Reading the interface between a minibinder and a bacterial bAvd-like domain

The surface that the binder covers is a mostly helical face of a bacterial bAvd-like domain-containing protein, together with a short loop at one end. It mixes exposed hydrophobic side chains with acidic and basic ones. The binder is an 89-residue miniprotein with three helices.

Target sequence: MSSGSIPTVYVQWETFLHWLLDRTEGFPKRLRFTLTSRIDNRALDVFERLVEARYSRDKINLLSAINRDLEILRLLLRIAHDRRALDHRAFDHATVQIDTTGRMIGGWLRQQRQRSNTR

Starting binder sequence: DYQEYADRLAAFQDATQAAFETAIRNNPDEDDPEFQEFMAEMLIESLRQRIELIRESDLSDEEKADRIGLVEALIRSYERFLEALRANR

Predicted structure:
Amino acid sequence: MSSGSIPTVYVQWETFLHWLLDRTEGFPKRLRFTLTSRIDNRALDVFERLVEARYSRDKINLLSAINRDLEILRLLLRIAHDRRALDHRAFDHATVQIDTTGRMIGGWLRQQRQRSNTR
Amino acid sequence: DYQEYADRLAAFQDATQAAFETAIRNNPDEDDPEFQEFMAEMLIESLRQRIELIRESDLSDEEKADRIGLVEALIRSYERFLEALRANR
Repeated sequence: MSSGSIPTVYVQWETFLHWLLDRTEGFPKRLRFTLTSRIDNRALDVFERLVEARYSRDKINLLSAINRDLEILRLLLRIAHDRRALDHRAFDHATVQIDTTGRMIGGWLRQQRQRSNTR
Repeated sequence: DYQEYADRLAAFQDATQAAFETAIRNNPDEDDPEFQEFMAEMLIESLRQRIELIRESDLSDEEKADRIGLVEALIRSYERFLEALRANR
């Protein structure tokens, strides 16, 4: 369990979250509540669900919910880029960070499904 | 216990999202400064309530501090937005 460990994915997401909040603060004010707050809150919810998955017996459902949150974030960030709230470099960085987290979640989810299927 | 906190947080998130969607739907002029001020104040208050929910939980002191720190950063961000909005009157 070298990559995708619970501490590693927390550090990955927390680091990204700080970067993302700095960027979203600079978004145009007309997008503040239709786009920006949705991005901010969804990203915070991912962090909360990552912590919850550490303690929950129902990890498969939580990790699946995180995957859905990541897909929604990708969509919202693409909209932000299309509306020029994120430049191309910032959008590429966000995509890489979300994809990296998604691979960690995918590995964790496969591990949990393996445990369920061996019995 | 953690499951009680997780259940309360999920219910809070759902109610907050529904309230925001209703407010946006009822106010089609998103550039209206009065609407933006109302939305900012509502968001800040909801984030403060999230902090209280975290404080009431059985989470460890370290887990509370981490989560509260992130929520406080969001509050400060929206407080700066609100200050800028009011300065442009």

All structures and outcomes here come from computational prediction, not measurement, and real binding may differ. Each candidate makes changes to the binder and is compared with the parent sequence, meaning the best design up to that point.

What is E21Y/S77Y likely to do to binding?

Result: It is predicted to diminish it. In the parent sequence, the binder's Glu21 on helix 1 only grazes the target's Arg38, while Ser77 on helix 3 rests against the target's Glu25. A bulky tyrosine could crowd either site, but the candidate cannot be placed reliably on the target, so the cause is unclear. Neither change is kept.

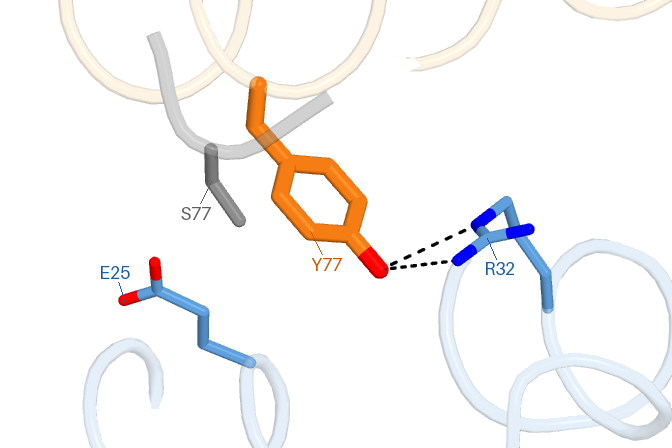
S77Y near the target's Glu25 and Arg32, with the old side chain in gray, the new one in orange and target residues in blue. The close-ups each come from a single predicted structure, whose polar contacts are dashed; the discussion ignores those that don't recur across predictions.

Does D31M/R50N render the binder less effective at binding the target?

Result: Yes, it is predicted to be far less effective. The binder's loop residue Asp31 just brushes the target's Arg30, whereas Arg50 on helix 2 lies against the target's Leu44 and forms salt bridges with Asp45 and Glu48. Short, neutral asparagine cannot reproduce that charge pairing. This is a plausible cause, though D31M may contribute and the candidate's placement is uncertain. Both are discarded.

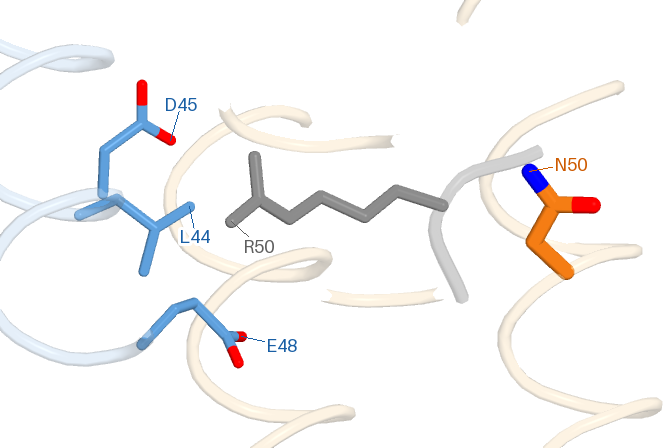
R50N, laid onto the parent's pose, with the target's Leu44, Asp45 and Glu48.

Does the R25A/F81Q variant lose affinity for the target?

Result: Yes, affinity is predicted to fall, and both changes are dropped. The binder's Arg25 on helix 1 has no lasting contact, but Phe81 on helix 3 nestles against the target's Lys29, Arg32 and Phe33. Polar glutamine probably covers that ring and those long side chains less well, although no dependable binding arrangement emerges to confirm it.

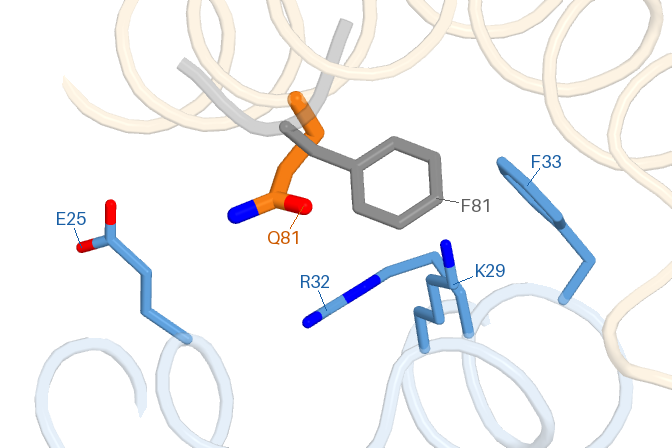
F81Q, laid onto the parent's pose, with the target's Glu25, Lys29, Arg32 and Phe33.

Does Q36R improve complementarity at the interface with the target?

Result: No, predicted binding worsens sharply, and the change is rejected. The binder's Gln36 on helix 2 hydrogen-bonds to the backbone of the target's Lys29. Arginine is longer and brings positive charge toward the target's already basic Lys29, Arg30 and Arg32. Repulsion is a reasonable inference, though the candidate's position is unresolved.

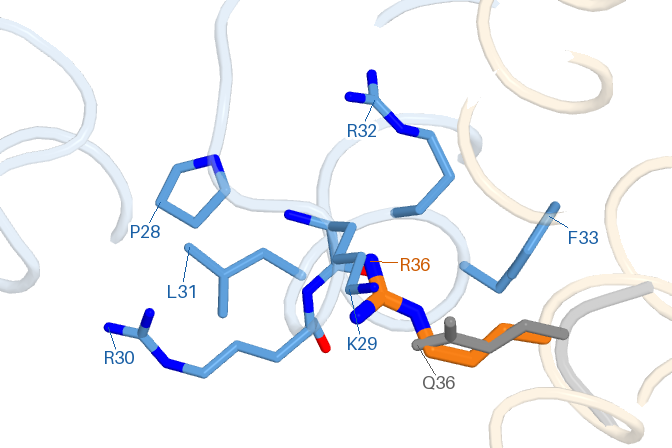
Q36R, laid onto the parent's pose, beside target residues Pro28 through Phe33.

Is E21R/E30L predicted to improve, impair or maintain binding?

Result: It is expected to impair binding. The binder's Glu21 lies at the fringe of the target's Arg38, and its loop residue Glu30 leans on the target's Thr34. Replacing both acids makes the binder more positive near a basic region, which may be unfavorable. With no trustworthy model of the complex, neither change can be singled out, and neither stays.

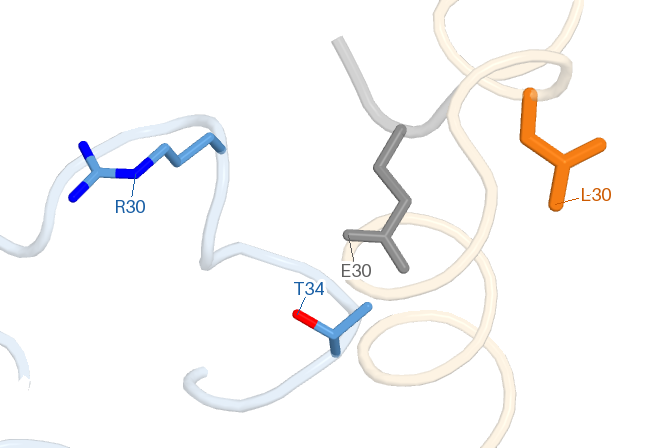
E30L, laid onto the parent's pose, with the target's Arg30 and Thr34.

Would Y2F strengthen how the binder grips the target?

Result: No, the predicted grip is much weaker. The binder's Tyr2, at the start of helix 1, sits against the target's Glu52 and Tyr55 and hydrogen-bonds to the Glu52 backbone. Phenylalanine keeps the ring but lacks the hydroxyl, suggesting that this polar group helps seat the starting design. The candidate has no well-defined placement, and tyrosine stays.

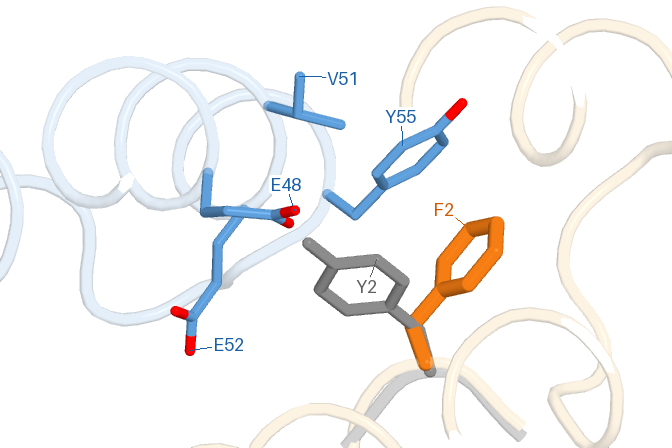
Y2F, laid onto the parent's pose, with the target's Glu48, Val51, Glu52 and Tyr55.

What is E30L/Y78S likely to do to binding?

Result: It is predicted to diminish it greatly. The binder's Tyr78 on helix 3 lies across the target's Arg32, Phe33 and Ser37 and hydrogen-bonds to Asp40. Serine has a hydroxyl too, but neither the reach nor the ring. The binder's Glu30, which touches the target's Thr34, is replaced as well, so the loss cannot be assigned to Y78S alone. No reliable pose results, and both are dropped.

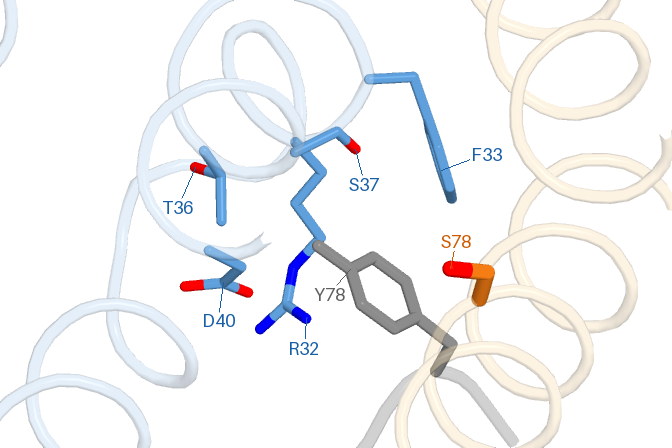
Y78S with the target's Arg32, Phe33, Thr36, Ser37 and Asp40.

Does L70M/Y78E render the binder less effective at binding the target?

Result: Yes, it is expected to be less effective. The binder's Leu70 on helix 3 fits among the target's Leu17, His18, Leu44 and Phe47, where methionine would be hydrophobic but more flexible. Glutamate at binder position 78 removes the ring and could put negative charge beside the target's Asp40. These remain guesses because the candidate docks ambiguously. Neither change is retained.

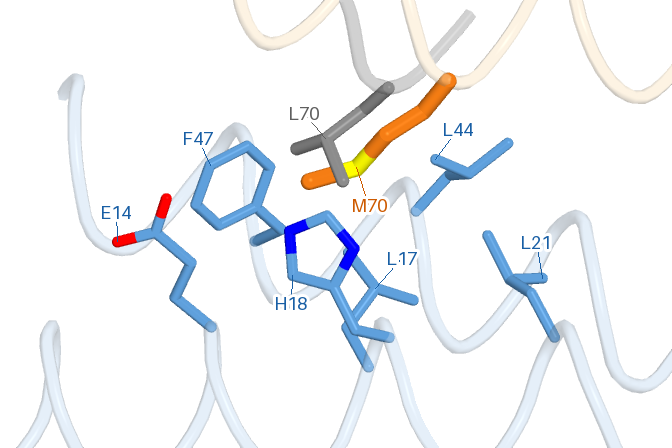
L70M with the target's Glu14, Leu17, His18, Leu21, Leu44 and Phe47.

Does the Y2G/M39L variant lose affinity for the target?

Result: Yes, the prediction is for lower affinity, so both changes are set aside. Glycine removes the binder side chain that meets the target's Glu52 and Tyr55. On helix 2, the binder's Met39 touches the target's Phe33, and branched leucine may fit there differently. The placement is uncertain, and the contacts do not explain why this loss is smaller than with Y2F.

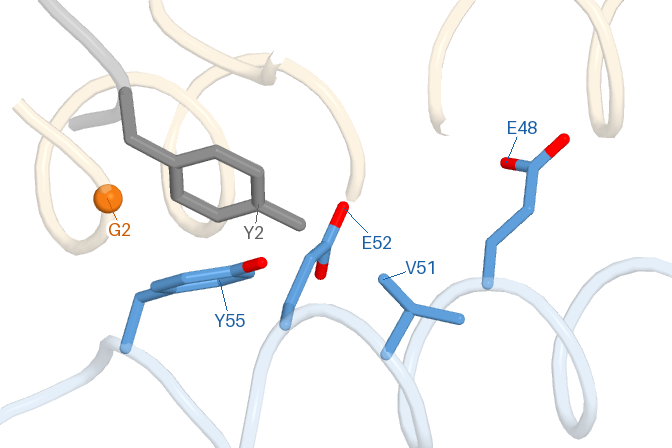
Y2G with the target's Glu48, Val51, Glu52 and Tyr55.

Does Y2F/E63Q improve complementarity at the interface with the target?

Result: No, modelled binding worsens, and neither change is adopted. The binder's Glu63 on helix 3 contacts and hydrogen-bonds to the target's Tyr55; uncharged glutamine would be a weaker acceptor. Binder position 2 again lacks its hydroxyl. The decline is milder than with Y2F alone, but neither candidate settles into a credible pose that could show why.

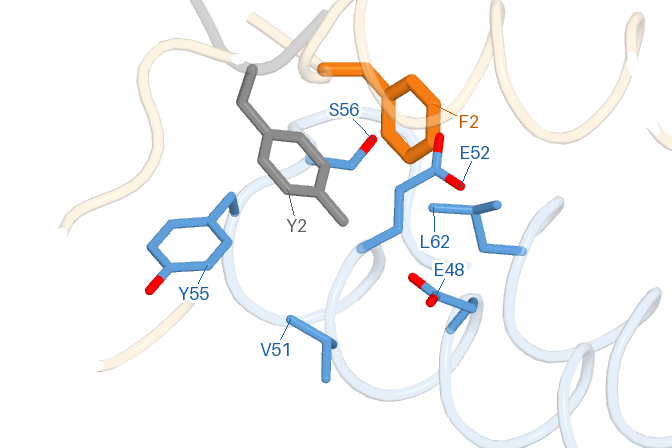
Y2F, laid onto the parent's pose, with target residues including Glu48, Val51, Glu52 and Tyr55.

Is D66L predicted to improve, impair or maintain binding?

Result: It is predicted to improve binding by a large margin. The binder's Asp66 on helix 3 makes no persistent contact, while leucine there reaches the target's Phe47. The probable benefit is that a nonpolar side chain now covers an aromatic surface, replacing a charge that is costly to bury. D66L enters the parent sequence.

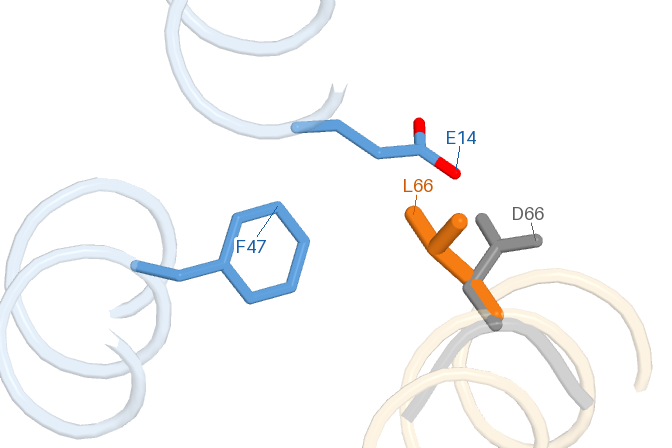
D66L with the target's Glu14 and Phe47.

Would S77K strengthen how the binder grips the target?

Result: No, it is predicted to weaken the grip considerably. In the current parent, the binder's Ser77 only skims the target's Glu25. Lysine presses against Glu25, hydrogen-bonds to the target's Thr24 and Leu21 backbone, and forms a salt bridge with Asp40. Elsewhere the binder's Gln36 gains the target's Phe33, but Tyr78 loses the target's Arg32 and Phe81 loses its Lys29. The long side chain may unsettle its aromatic neighbors, or cost more to bury than its new bonds repay. Serine stays.

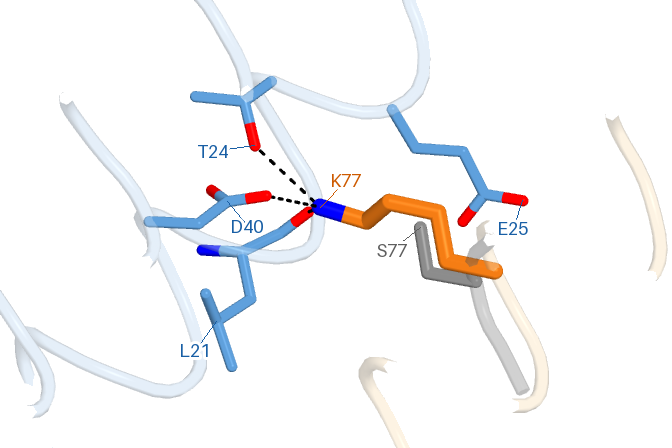
S77K with the target's Leu21, Thr24, Glu25 and Asp40.

What is Y5W likely to do to binding?

Result: It is expected to enhance it. The binder's Tyr5 on helix 1 hydrogen-bonds to the target's Glu48, while tryptophan has no consistent target contact. The binder's Tyr2, Leu9 and Gln13 also give up contacts with the target's Glu52 backbone, Glu48 and Asp45, respectively. In exchange, the binder's Val71 and Leu74 reach the target's Leu44, and its Leu59 meets the target's Tyr55. The gain therefore seems indirect, perhaps from a shift toward closer hydrophobic contact. Y5W is carried forward.

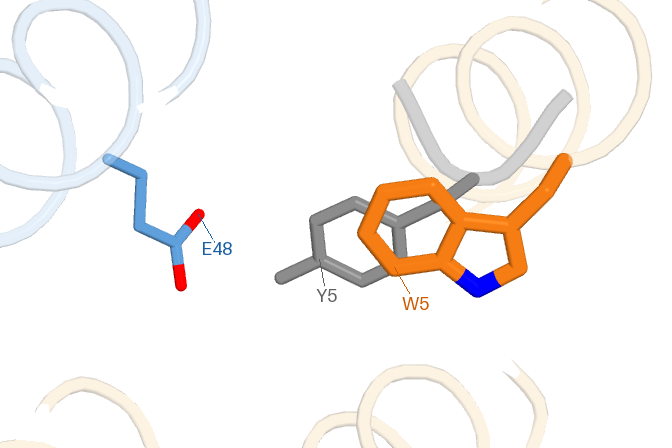
Y5W with the target's Glu48.

Does G69R/L70V render the binder less effective at binding the target?

Result: No, it is predicted to be more effective. On helix 3, the binder's Gly69 offers the target nothing, whereas arginine forms a salt bridge with the target's Glu14. The smaller Val70 retains leucine's contacts with the target's Glu14, Leu17 and Phe47, trading His18 for Leu44. Among other shifts, the binder's Leu66 gains the target's Tyr10, and its Glu63 gains the target's Val51 but loses a salt bridge to Arg54. Charge pairing and a snugger fit may both help. The two changes join the parent sequence together.

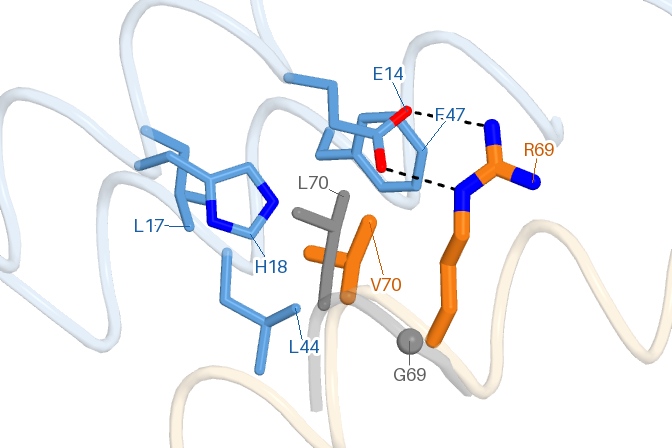
G69R/L70V with the target's Glu14, Leu17, His18, Leu44 and Phe47.

Does the Q36R/S77K variant lose affinity for the target?

Result: Yes, a large loss is predicted. The binder's Arg36 touches the target's Phe33 but forfeits glutamine's hydrogen bond to the Lys29 backbone. Lys77 again reaches the target's Leu21, Thr24 and Asp40, while giving up serine's hydrogen bond to Glu25. The binder's Glu30, Leu66 and Val71 lose the target's Arg30, Val51 and Leu44, respectively. Each change also fared badly alone on an earlier parent, suggesting that neither site suits a long cation. Both are rejected.

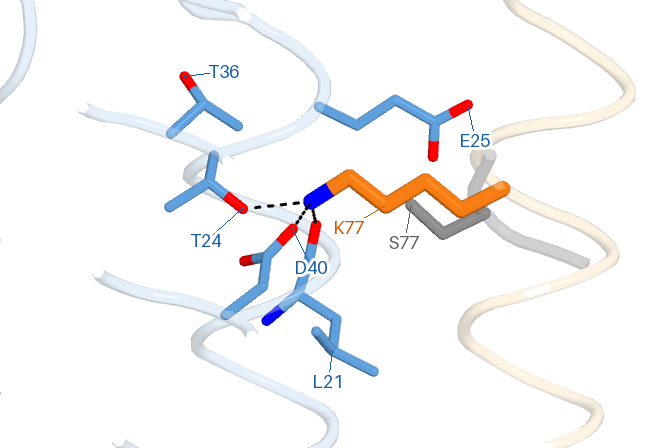
S77K with the target's Leu21, Thr24, Glu25, Thr36 and Asp40.

Does L74F/F81N improve complementarity at the interface with the target?

Result: No, computed binding is much worse. The binder's Leu74 on helix 3 fits against the target's Leu21, Asp40, Asn41 and Leu44; phenylalanine keeps only Leu21 and Asp40. Asparagine at binder position 81 hydrogen-bonds to the target's Arg32 and still touches Phe33, but leaves Lys29. Helix 1 gains contacts, while the binder's Leu66 loses the target's Tyr10 and Val51. Helix 3 appears less well seated, and both changes are discarded.

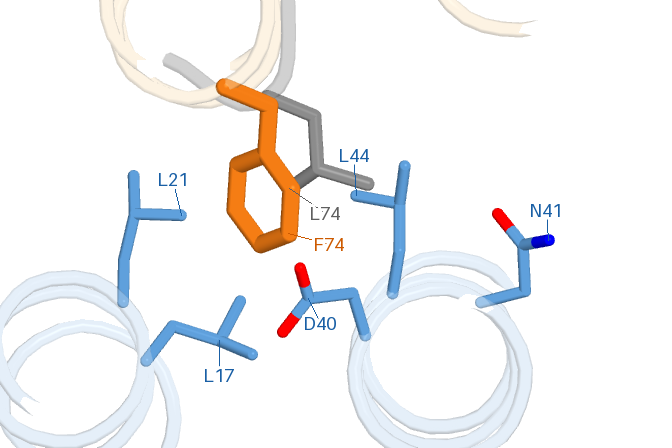
L74F with the target's Leu17, Leu21, Asp40, Asn41 and Leu44.

Is L74F alone predicted to improve, impair or maintain binding?

Result: It is expected to impair binding. The ring keeps leucine's contacts with the target's Leu21, Asp40 and Leu44 and exchanges Asn41 for Leu17. However, the binder's Val70 loses the target's Leu17 and Leu44, and its Ser77 no longer hydrogen-bonds to the target's Glu25. Phenylalanine seems too bulky here, so leucine stays. The steeper drop with L74F/F81N suggests that F81N adds a cost of its own.

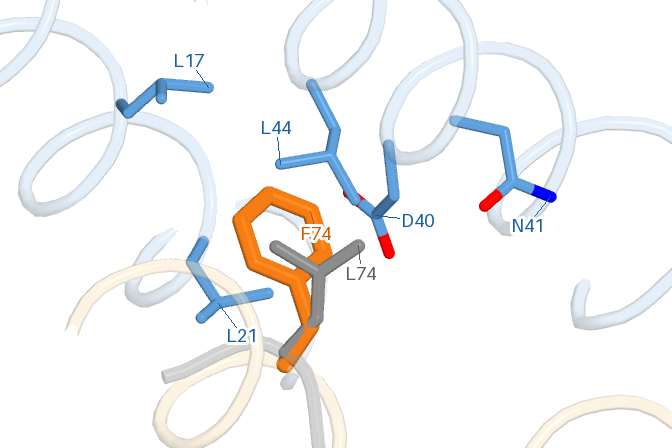
L74F as a single change, with the target's Leu17, Leu21, Asp40, Asn41 and Leu44.

Would Q13K/A73L strengthen how the binder grips the target?

Result: Yes, the grip is predicted to strengthen. The binder's Gln13 on helix 1 hydrogen-bonds to the target's Glu48, whereas lysine forms salt bridges with Asp45 and Glu48. On helix 3, Ala73 hardly reaches the target's His18 and Leu21, while leucine settles against His18. The binder's Arg67 also gains a salt bridge to the target's Glu48, though Arg50 rests less closely against that residue. Better charge matching and fuller surface coverage may both contribute, and both changes are kept.

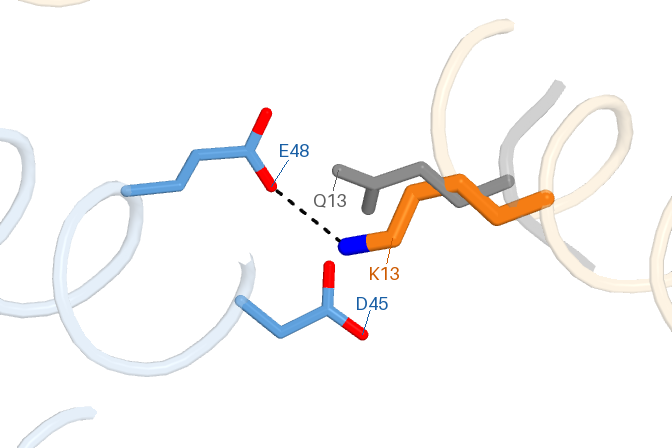
Q13K with the target's Asp45 and Glu48.

The best design overall carries Y5W/Q13K/D66L/G69R/L70V/A73L. It is predicted to bind far better than the starting design, and its interface is modelled with confidence.

Final binder sequence: DYQEWADRLAAFKDATQAAFETAIRNNPDEDDPEFQEFMAEMLIESLRQRIELIRESDLSDEEKALRIRVVELLIRSYERFLEALRANR

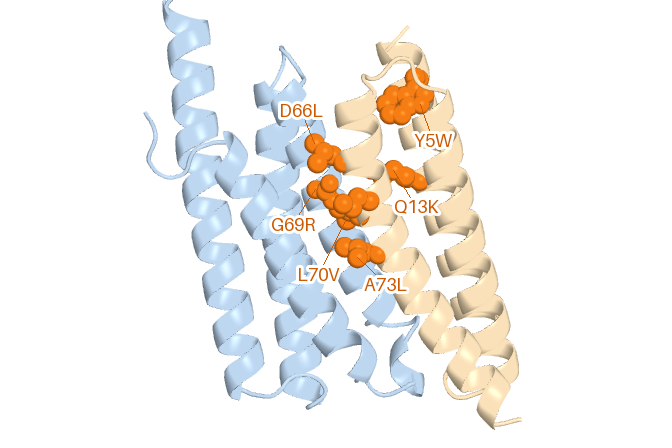
The final complex, with the target in pale blue, the binder in pale orange and side chains that differ from the start as orange spheres.

What does this target want from a binder? The predictions favor aliphatic side chains along helix 3: Leu66, Val70, Val71, Leu73 and Leu74 cover a target strip that includes Tyr10, Leu17, His18, Leu21, Leu44, Phe47 and Val51. Leu66 has the clearest individual support. They also favor positive charge opposite the target's acids, with the binder's Lys13, Arg50 and Arg67 at the Asp45 and Glu48 patch, Arg69 at Glu14 and Arg80 at Glu25.

At the ends of the interface, the predictions favor keeping the binder's Tyr78 and Phe81 against the target's Arg32 and Phe33, Gln36 at the target's Lys29 backbone, a small Ser77 beside the target's Glu25, and Tyr2 with its hydroxyl near the target's Glu52. Tryptophan at binder position 5 seems to help indirectly. They disfavor arginine at binder position 36, lysine at 77, phenylalanine at 2 or 74 and, on evidence from paired changes only, losing Arg50 or the rings at 78 and 81.